# Design review: a minibinder against a Sel1 repeat family protein

The binder covers a mostly helical surface of its target, a Sel1 repeat family protein. One stretch presents a tryptophan among acidic side chains, a neighbouring patch offers two methionines, and a helix farther along the chain runs into a loop between two isoleucines.

Target sequence: MPIIRARNLWLLLAPAVLAAAWWQHGASRPGDLAAAVGGQVATSGHARFPAPAREPVRPEPRRETSVPTGLPLDQRAGLEQDADLYGYAQQLAARIADGDADAGWMLSRVYDYCAGYALDPAGYLSDSEWIAHQGSAGMNAMVGARARLAARCAGFTPQDGLSAQQVLAQRVQAARSGSLAAEAALLSAGQPLDSSVAYKRNLVERVLASRDPEAYLALSLAMGARASGDDAYEGFVAGDQYAELAWQVAACRLGLECGADGTLMTSYCAIAGICSQDSRQDFESFVYDAAVPRQGASRMDEMITSLVKGEGVRS

Starting binder, 65 residues: DLERLIKLIDFAERIVKNKNPFSRKFIENILDALKKELEEKGDDLPPEIRERLERIIEDMEAFLR

Here is the predicted structure of the unmutated complex.
């Protein structure tokens, strides 16, 4: 009976109340937020993905890229604006055939965003039903985000073969065709095109010089806790979860879509299970609210400001 | 009741099989929910369901390692 459940919630000194609270507060620590972002948005090539299907979509880009730095908004806008990401993916594939390295990067973003749904649409929906029955505000936010993702990814099926391996392969191809964002994502995946200290430092410097919000987002995981103690990143904004989040907030200030219903916020919630309780909250506000202690806010501001200027040096 | 538990087991099995990129905290919360169900209802479960529940708890623990 529903009244029995409400009565159990009324006995709120019980463990059930604490369980509901921790579902809602999954984003309360920098580590959880940073790991989730790095795991699903910038670097879906993490070991969390299953072993690859051997037939990823691999457009054959031309050796030369025609895509300029600071890529056209219309080409990238479909990730946020198109109701049908399958249709957007088809448009990107046509551009990749013409040698467009940024279309390759953006296609990898679509694959990464839709893979969890596309792999098993019926299972995805069944899981959303289970989440909805938990009845907490945090779980309701997750159901909403999962529904928004599913609606946009509905054109994909399991036969499309979306996987972590397909995403990684697409990013290798885009990086070799000249996508700086894809190159940064490979570093974040632990599979950089070159493992030398000199190459890694040069890549970070090229990303900073570009001020490309997609490259900032793609690099962010590499600059997090995994950068700690690594000589390649000495002197940069790097080495902890706050640095990782600073790169992502800087991407927002440089023009990445970071609104409450955008792919970044939706990915955190629907894919990682880290949800804002405020349906109007954007990513920057969410980071400061959920992950940045008051005494750390001044340092966070300094890091973001340095990154937005393209300096990226630790003060 | 039993149907909800089966859906939770199904969900956890999909997380492990597909390596869904939920945060560590969220996966720990699912694992805790599974353990609570086993502790509270384990003796009353059909043997087949209890075995699935015990197996997925072990698999989720391995997944977190």
């Amino acid at each position: 009976m529903p009244i029995i459940r409400a009565r159990n919630l009324w006995l709120l000194l019980a463990p059930a109340v604490l369980a509901a609270a921790w579902w809602q507060h999954g984003a309360s620590r920098p580590g959880d937020l940073a790991a989730a972002v790095g795991g699903q948005v910038a670097t879906s090539g993490h070991a969390r993905f299953p072993a690859p299907a051997r037939e990823p979509v691999r457009p054959e880009p031309r050796r030369e890229t025609s895509v300029p730095t600071g890529l056209p908004l219309d080409q990238r806008a479909g990730l946020e604006q198109d109701a049908d990401l399958y249709g957007y993916a088809q448009q990107l594939a046509a551009r990749i055939a013409d040698g467009d390295a940024d279309a390759g990067w953006m296609l990898s973003r679509v694959y990464d965003y839709c893979a969890g749904y596309a792999l098993d649409p019926a299972g995805y929906l069944s899981d959303s039903e289970w989440i909805a029955h938990q009845g907490s505000a945090g779980m309701n936010a997750m159901v909403g985000a999962r529904a928004r993702l599913a609606a946009r990814c509905a054109g994909f099926t399991p036969q499309d073969g979306l996987s972590a391996q397909q995403v990684l392969a697409q990013r290798v191809q885009a990086a070799r065709s000249g996508s700086l964002a894809a190159e940064a994502a490979l570093l974040s995946a632990g599979q950089p095109l070159d493992s030398s200290v000199a190459y890694k430092r040069n890549l970070v410097e090229r990303v900073l010089a570009s001020r490309d919000p997609e490259a900032y987002l793609a690099l962010s995981l590499a600059m997090g806790a995994r950068a700690s103690g690594d000589d390649a990143y000495e002197g940069f904004v790097a080495g902890d979860q706050y640095a990782e989040l600073a790169w992502q907030v800087a991407a927002c200030r440089l023009g990445l879509e970071c609104g409450a219903d955008g792919t970044l916020m939706t990915s955190y919630c629907a894919i990682a299970g880290i949800c804002s309780q405020d349906s109007r909250q954007d990513f920057e506000s969410f980071v400061y609210d959920a992950a940045v202690p008051r005494q750390g806010a001044s340092r966070m501001d300094e890091m973001i400001t340095s990154l937005v200027k393209g300096e990226g040096v630790r003060s | 009741d039993l149907e909800r538990l089966i859906k939770l087991i199904d969900f956890a099995e999909r997380i492990v099989k597909n390596k869904n990129p939920f945060s560590r905290k969220f996966i720990e919360n699912i694992l805790d929910a599974l353990k609570k169900e086993l502790e509270e209802k384990g003796d009353d479960l059909p043997p087949e369901i209890r075995e699935r529940l015990e197996r997925i708890i072990e698999d989720m623990e391995a997944f977190l390692r």

Every structure here, and every gain, loss or lack of change, is a computational estimate rather than a measurement.

The binder's first helix lies along target residues Leu119 to Ile131, its following loop meets Ile271 to Ile274, and its second helix reaches Trp130, Met139 and Met142. Residues numbered above 65 are the target's, and lower numbers are the binder's unless marked otherwise. Each variant is made from and compared with the baseline, the best design so far.

## Arginine 4 to lysine, leucine 8 to aspartate, phenylalanine 11 to glutamate

In the first helix, Arg4 grazes Trp130 and His133, Leu8 rests on Trp130, and Phe11 lies against Asp127, Trp130 and Ile131. Mutating all three brings a large predicted loss, with no reliable placement of the binder. Two carboxylates probably make poor substitutes for hydrophobic groups beside a tryptophan and acidic residues, though the individual effects cannot be separated.

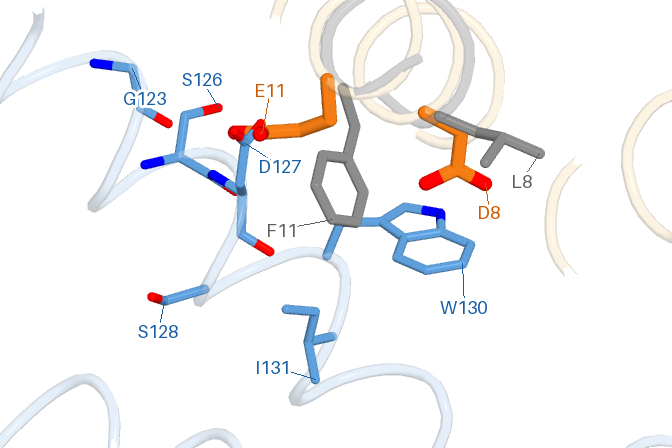
Phenylalanine 11 to glutamate and leucine 8 to aspartate are overlaid on the baseline pose near target Asp127, Trp130 and Ile131, with old side chains gray, new ones orange and target residues blue. In every panel, a dashed line is a polar contact in that particular model; the text counts only contacts that most of the models share.

## Phenylalanine 22 to glutamate

Phe22, in the loop, sits against Ala272. With glutamate here, predicted binding is reduced. The binder docks differently, with Glu22 near the similarly charged Asp112, so both lost nonpolar contact and repulsion may contribute.

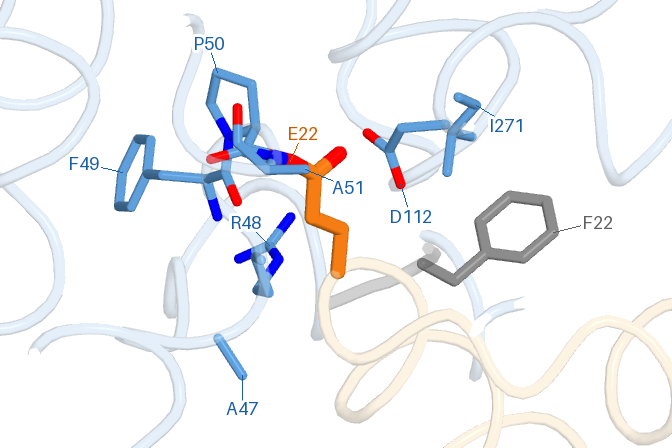
Phenylalanine 22 to glutamate is shown in the new pose near target Arg48, Phe49, Asp112 and Ile271.

## Asparagine 18 to tyrosine

Asn18, late in the first helix, touches Leu119. Predicted binding is essentially unchanged by tyrosine, and the mutation is not kept. In a shifted pose, Tyr18 retains Leu119 and adds contact and a hydrogen bond with Asp120, perhaps merely replacing a bond to water.

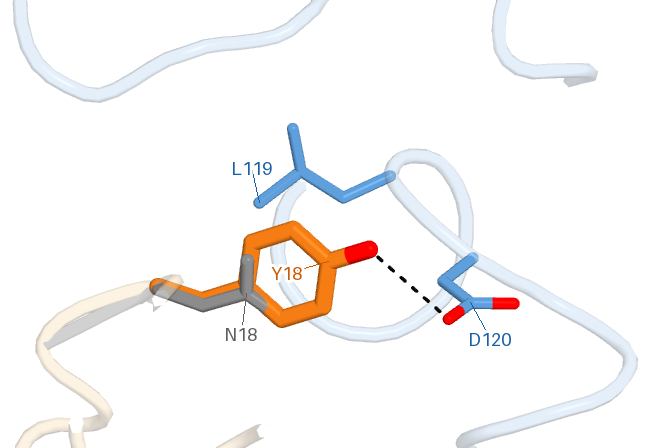
Asparagine 18 to tyrosine appears beside target Leu119 and Asp120.

## Phenylalanine 26 to methionine

From the second helix, Phe26 presses against Met139 and Met142. The modelled interaction gets much weaker with methionine. Met26 reaches the same pair, but the binder sits differently, suggesting that a rigid aromatic ring seats this patch better than a flexible chain.

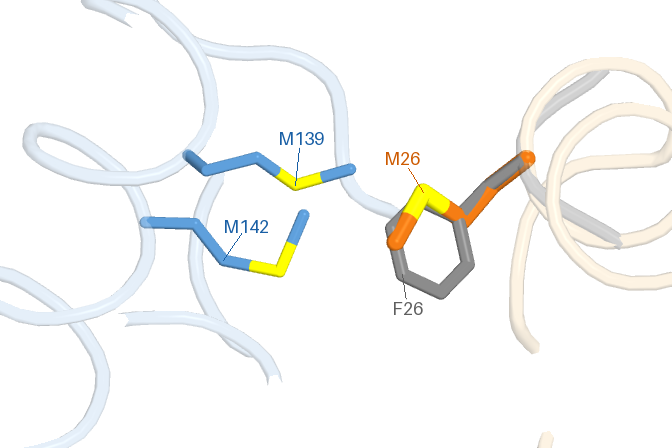
Phenylalanine 26 to methionine is shown in the new pose with target Met139 and Met142.

## Asparagine 18 to isoleucine, proline 21 to glutamine, asparagine 29 to leucine

Asn18 contacts Leu119, the loop's Pro21 contacts Ile271, and Asn29 in the second helix has no steady partner. Computed binding goes down for this combination. Ile18 only brushes Leu119, Gln21 keeps Ile271, and Leu29 reaches Met139. As the binder shifts, Arg14 gains a salt bridge to Asp120 and Ser23 loses a hydrogen bond to the Ala272 backbone. Removing proline may loosen the loop, but no single cause is isolated.

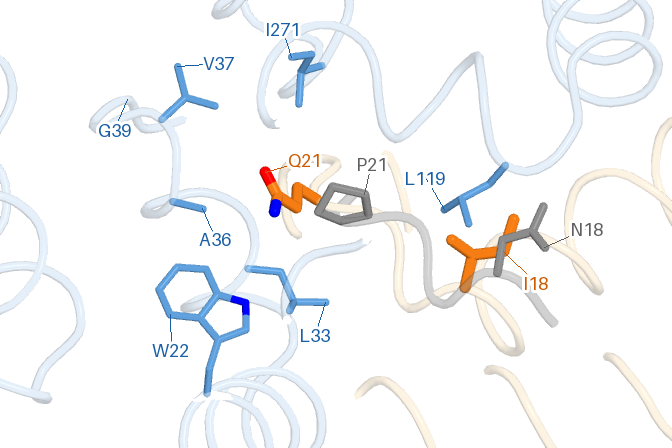
Proline 21 to glutamine and asparagine 18 to isoleucine are drawn with target residues including Leu119 and Ile271.

## Proline 21 to glutamate, phenylalanine 26 to alanine, asparagine 29 to phenylalanine

Pro21 rests on Ile271 and Phe26 on the methionine pair, while Asn29 makes no lasting contact. The result is a large predicted loss. In a different pose, Glu21 skims target Gly39, Ile271 and Ala272, Ala26 hardly reaches Ala272, and Phe29 meets Met139. Losing the ring at 26 plausibly contributes, given the methionine result.

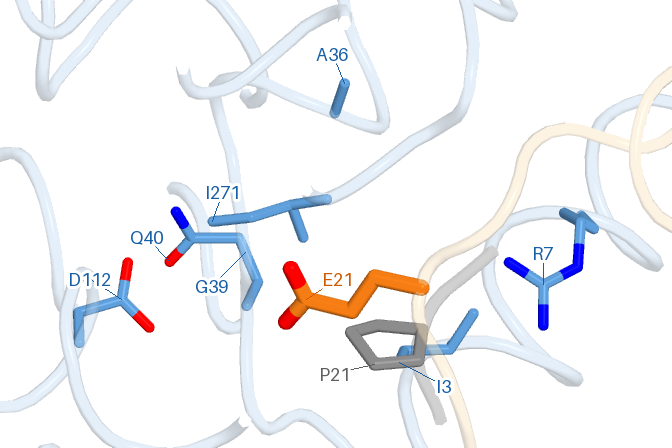
Proline 21 to glutamate is shown near target Gly39, Asp112 and Ile271.

## Serine 23 to methionine

Ser23, in the loop, touches Ile274 and hydrogen-bonds to the Ala272 backbone through both its backbone and its side chain. Predicted affinity decreases sharply with methionine, and no dependable pose emerges. The longer side chain probably obstructs the close approach of the two backbones.

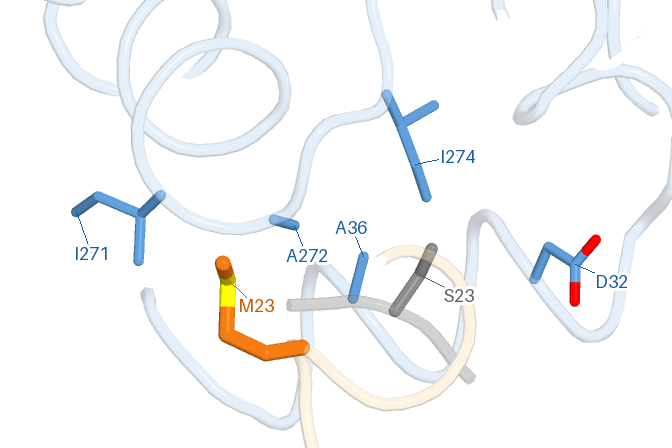
Serine 23 to methionine is overlaid on the baseline pose by target Ile271, Ala272 and Ile274.

## Lysine 7 to glutamate

Lys7, in the first helix, forms a salt bridge with Glu129 and leans on Trp130. Reversing its charge leaves computed binding about level, so the starting design remains the baseline. The binder shifts, with Glu7 still on Trp130 and close to Glu129. The salt bridge apparently contributes little, as is common for ion pairs exposed to water.

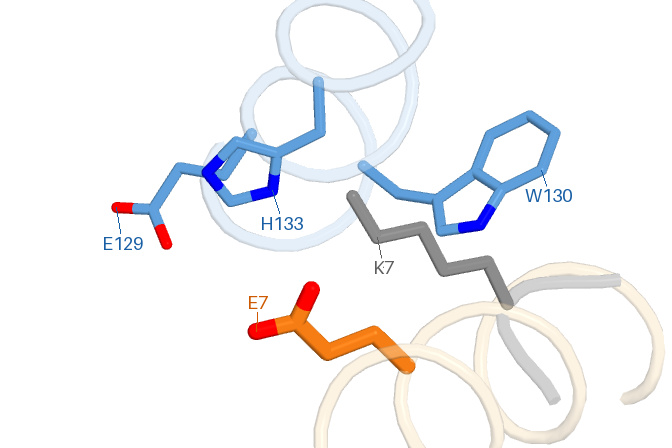
Lysine 7 to glutamate appears with target Glu129, Trp130 and His133.

## Serine 23 to aspartate, lysine 25 to alanine, asparagine 29 to methionine

Ser23 bonds to Ala272 and touches Ile274, whereas Lys25 and Asn29 in the second helix lack steady target contacts. Predicted binding is improved, and all three mutations enter the baseline.

In a shifted pose, Asp23 keeps the bond between backbones and the Ile274 contact, although serine's side-chain bond is gone. Ala25 has no steady partner, and Met29 lies against Met139. That added nonpolar contact may help, but leucine and phenylalanine also make it in variants with predicted losses, and the credit belongs to the set.

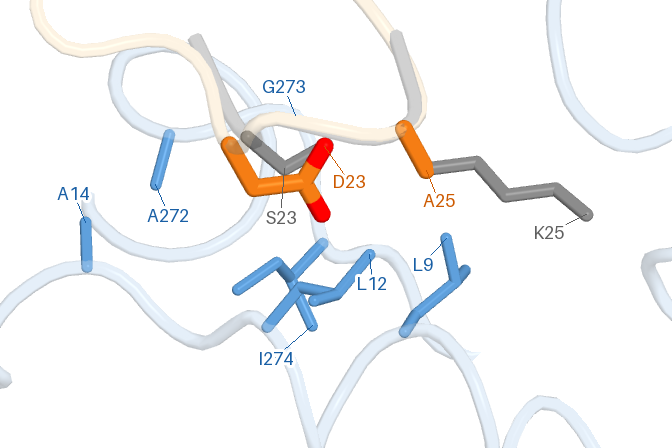
Serine 23 to aspartate and lysine 25 to alanine are shown in the new pose near target Ala272, Gly273 and Ile274.

## Isoleucine 49 to valine

Ile49, in the third helix, has no regular contact with the target. Shortening it to valine makes the modelled interaction weaker. The pose shifts, but Val49 has no partner either, so the contacts do not explain the result. Looser packing within the binder is one possibility.

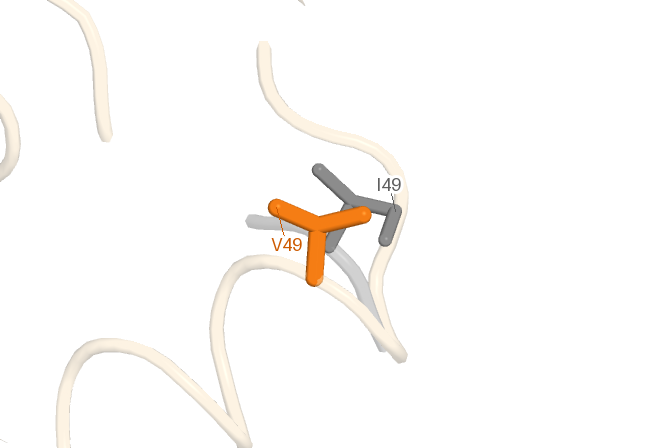
Isoleucine 49 to valine is shown with no target residue close enough to draw.

## Aspartate 23 to phenylalanine

Asp23 holds the backbone bond to Ala272 and sits against Ile274. Phenylalanine produces a large predicted loss and leaves the binder's placement uncertain. As with methionine, bulk seems to be the problem.

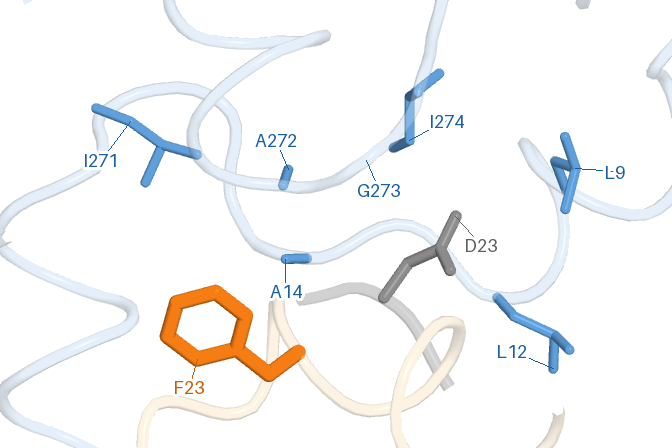
Aspartate 23 to phenylalanine is overlaid on the baseline pose beside target Ile271 through Ile274.

## Isoleucine 27 to lysine

Ile27 follows Phe26 in the second helix and has no steady target partner. Computed binding goes down steeply with lysine, and no convincing pose is found. Interface contacts offer no explanation, though a charge here might disturb the binder's hydrophobic core.

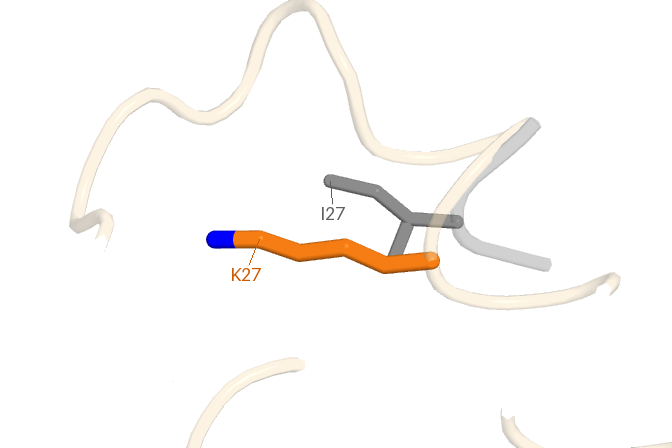
Isoleucine 27 to lysine appears with no target residue in drawing range.

## Lysine 7 to glutamine

In the current baseline, Lys7 engages the target through its salt bridge with Glu129. Predicted affinity increases with glutamine, which is carried forward. The binder shifts, and Gln7 hydrogen-bonds to Glu129 and to both the backbone and side chain of Ser126 while resting on Trp130. Since glutamate makes little difference in the earlier baseline, the likely benefit is the amide's ability to both donate and accept hydrogen bonds, more than the removal of positive charge.

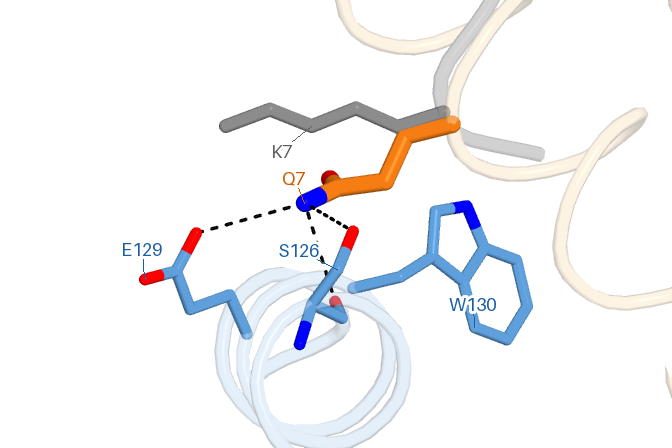
Lysine 7 to glutamine is shown with target Ser126, Glu129 and Trp130.

## Leucine 8 to glycine, asparagine 18 to tyrosine, aspartate 23 to phenylalanine

Leu8 touches Trp130, Asn18 touches Leu119, and Asp23 meets Ala272 and Ile274. Predicted binding is greatly reduced, with no trustworthy pose. Phe23 could suffice to explain this, given its effect alone, and glycine may also remove packing and destabilize the first helix.

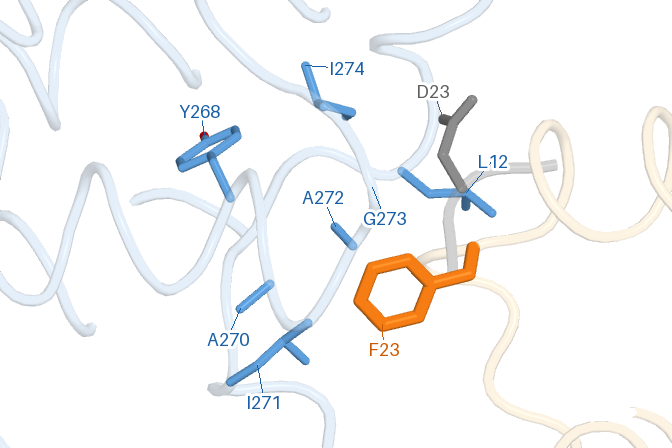
Aspartate 23 to phenylalanine is overlaid on the baseline pose near target Tyr268, Ala272 and Ile274.

## Isoleucine 6 to glutamate, asparagine 18 to tyrosine, isoleucine 27 to lysine

Ile6 in the first helix and Ile27 in the second lack steady target contacts, while Asn18 meets Leu119. Together the mutations give a predicted loss and are not kept. Glu6 and Lys27 find no steady partners, and Tyr18 again touches Leu119 and bonds to Asp120. A shift brings Phe22 onto Met142 and Phe26 onto Ile131. The new charges may strain the binder's fold, but it is unclear why the loss is milder than with Lys27 alone in the previous baseline.

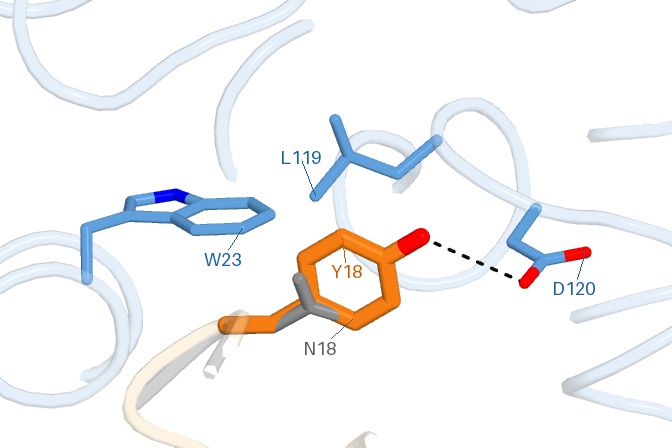
Asparagine 18 to tyrosine is drawn with target Trp23, Leu119 and Asp120.

## The final design and what the target favors

The best design carries lysine 7 to glutamine, serine 23 to aspartate, lysine 25 to alanine and asparagine 29 to methionine. Its predicted binding is improved over the start, and its interface is modelled with confidence.

Final sequence: DLERLIQLIDFAERIVKNKNPFDRAFIEMILDALKKELEEKGDDLPPEIRERLERIIEDMEAFLR

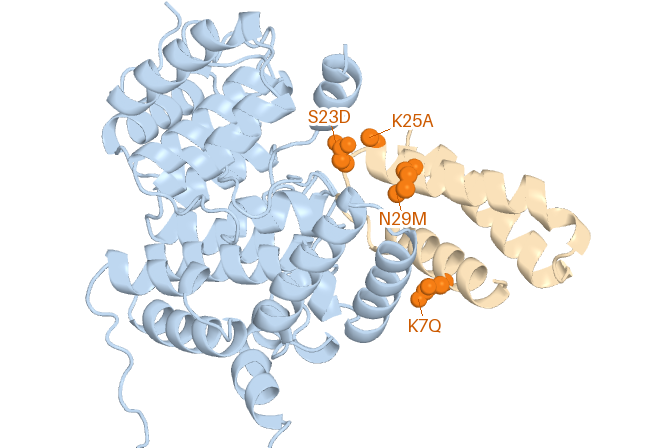
The final complex shows the target in pale blue, the binder in pale orange and the side chains that differ from the start as orange spheres.

The predictions favor hydrophobic cover for target Trp130, supplied by binder Leu8, Phe11 and Ile30, with an amide at position 7 bonding to Ser126 and Glu129. Around these, Arg4 hydrogen-bonds to His133 and Arg14 pairs with Asp127, though neither is tested alone. Position 18, on Leu119, accepts asparagine or tyrosine about equally.

In the loop, the favored design keeps nonpolar Pro21 and Phe22 against Ile271 and a small polar residue at 23, whose backbone bonds to Ala272. The target's methionine pair is best served by an aromatic ring at 26, possibly helped by methionine at 29.

The predictions argue against bulk at 23, a flexible replacement for Phe26, and acidic side chains at 22 or at 8 and 11 together. They also favor leaving Ile27 and Ile49 intact, even though neither steadily touches the target.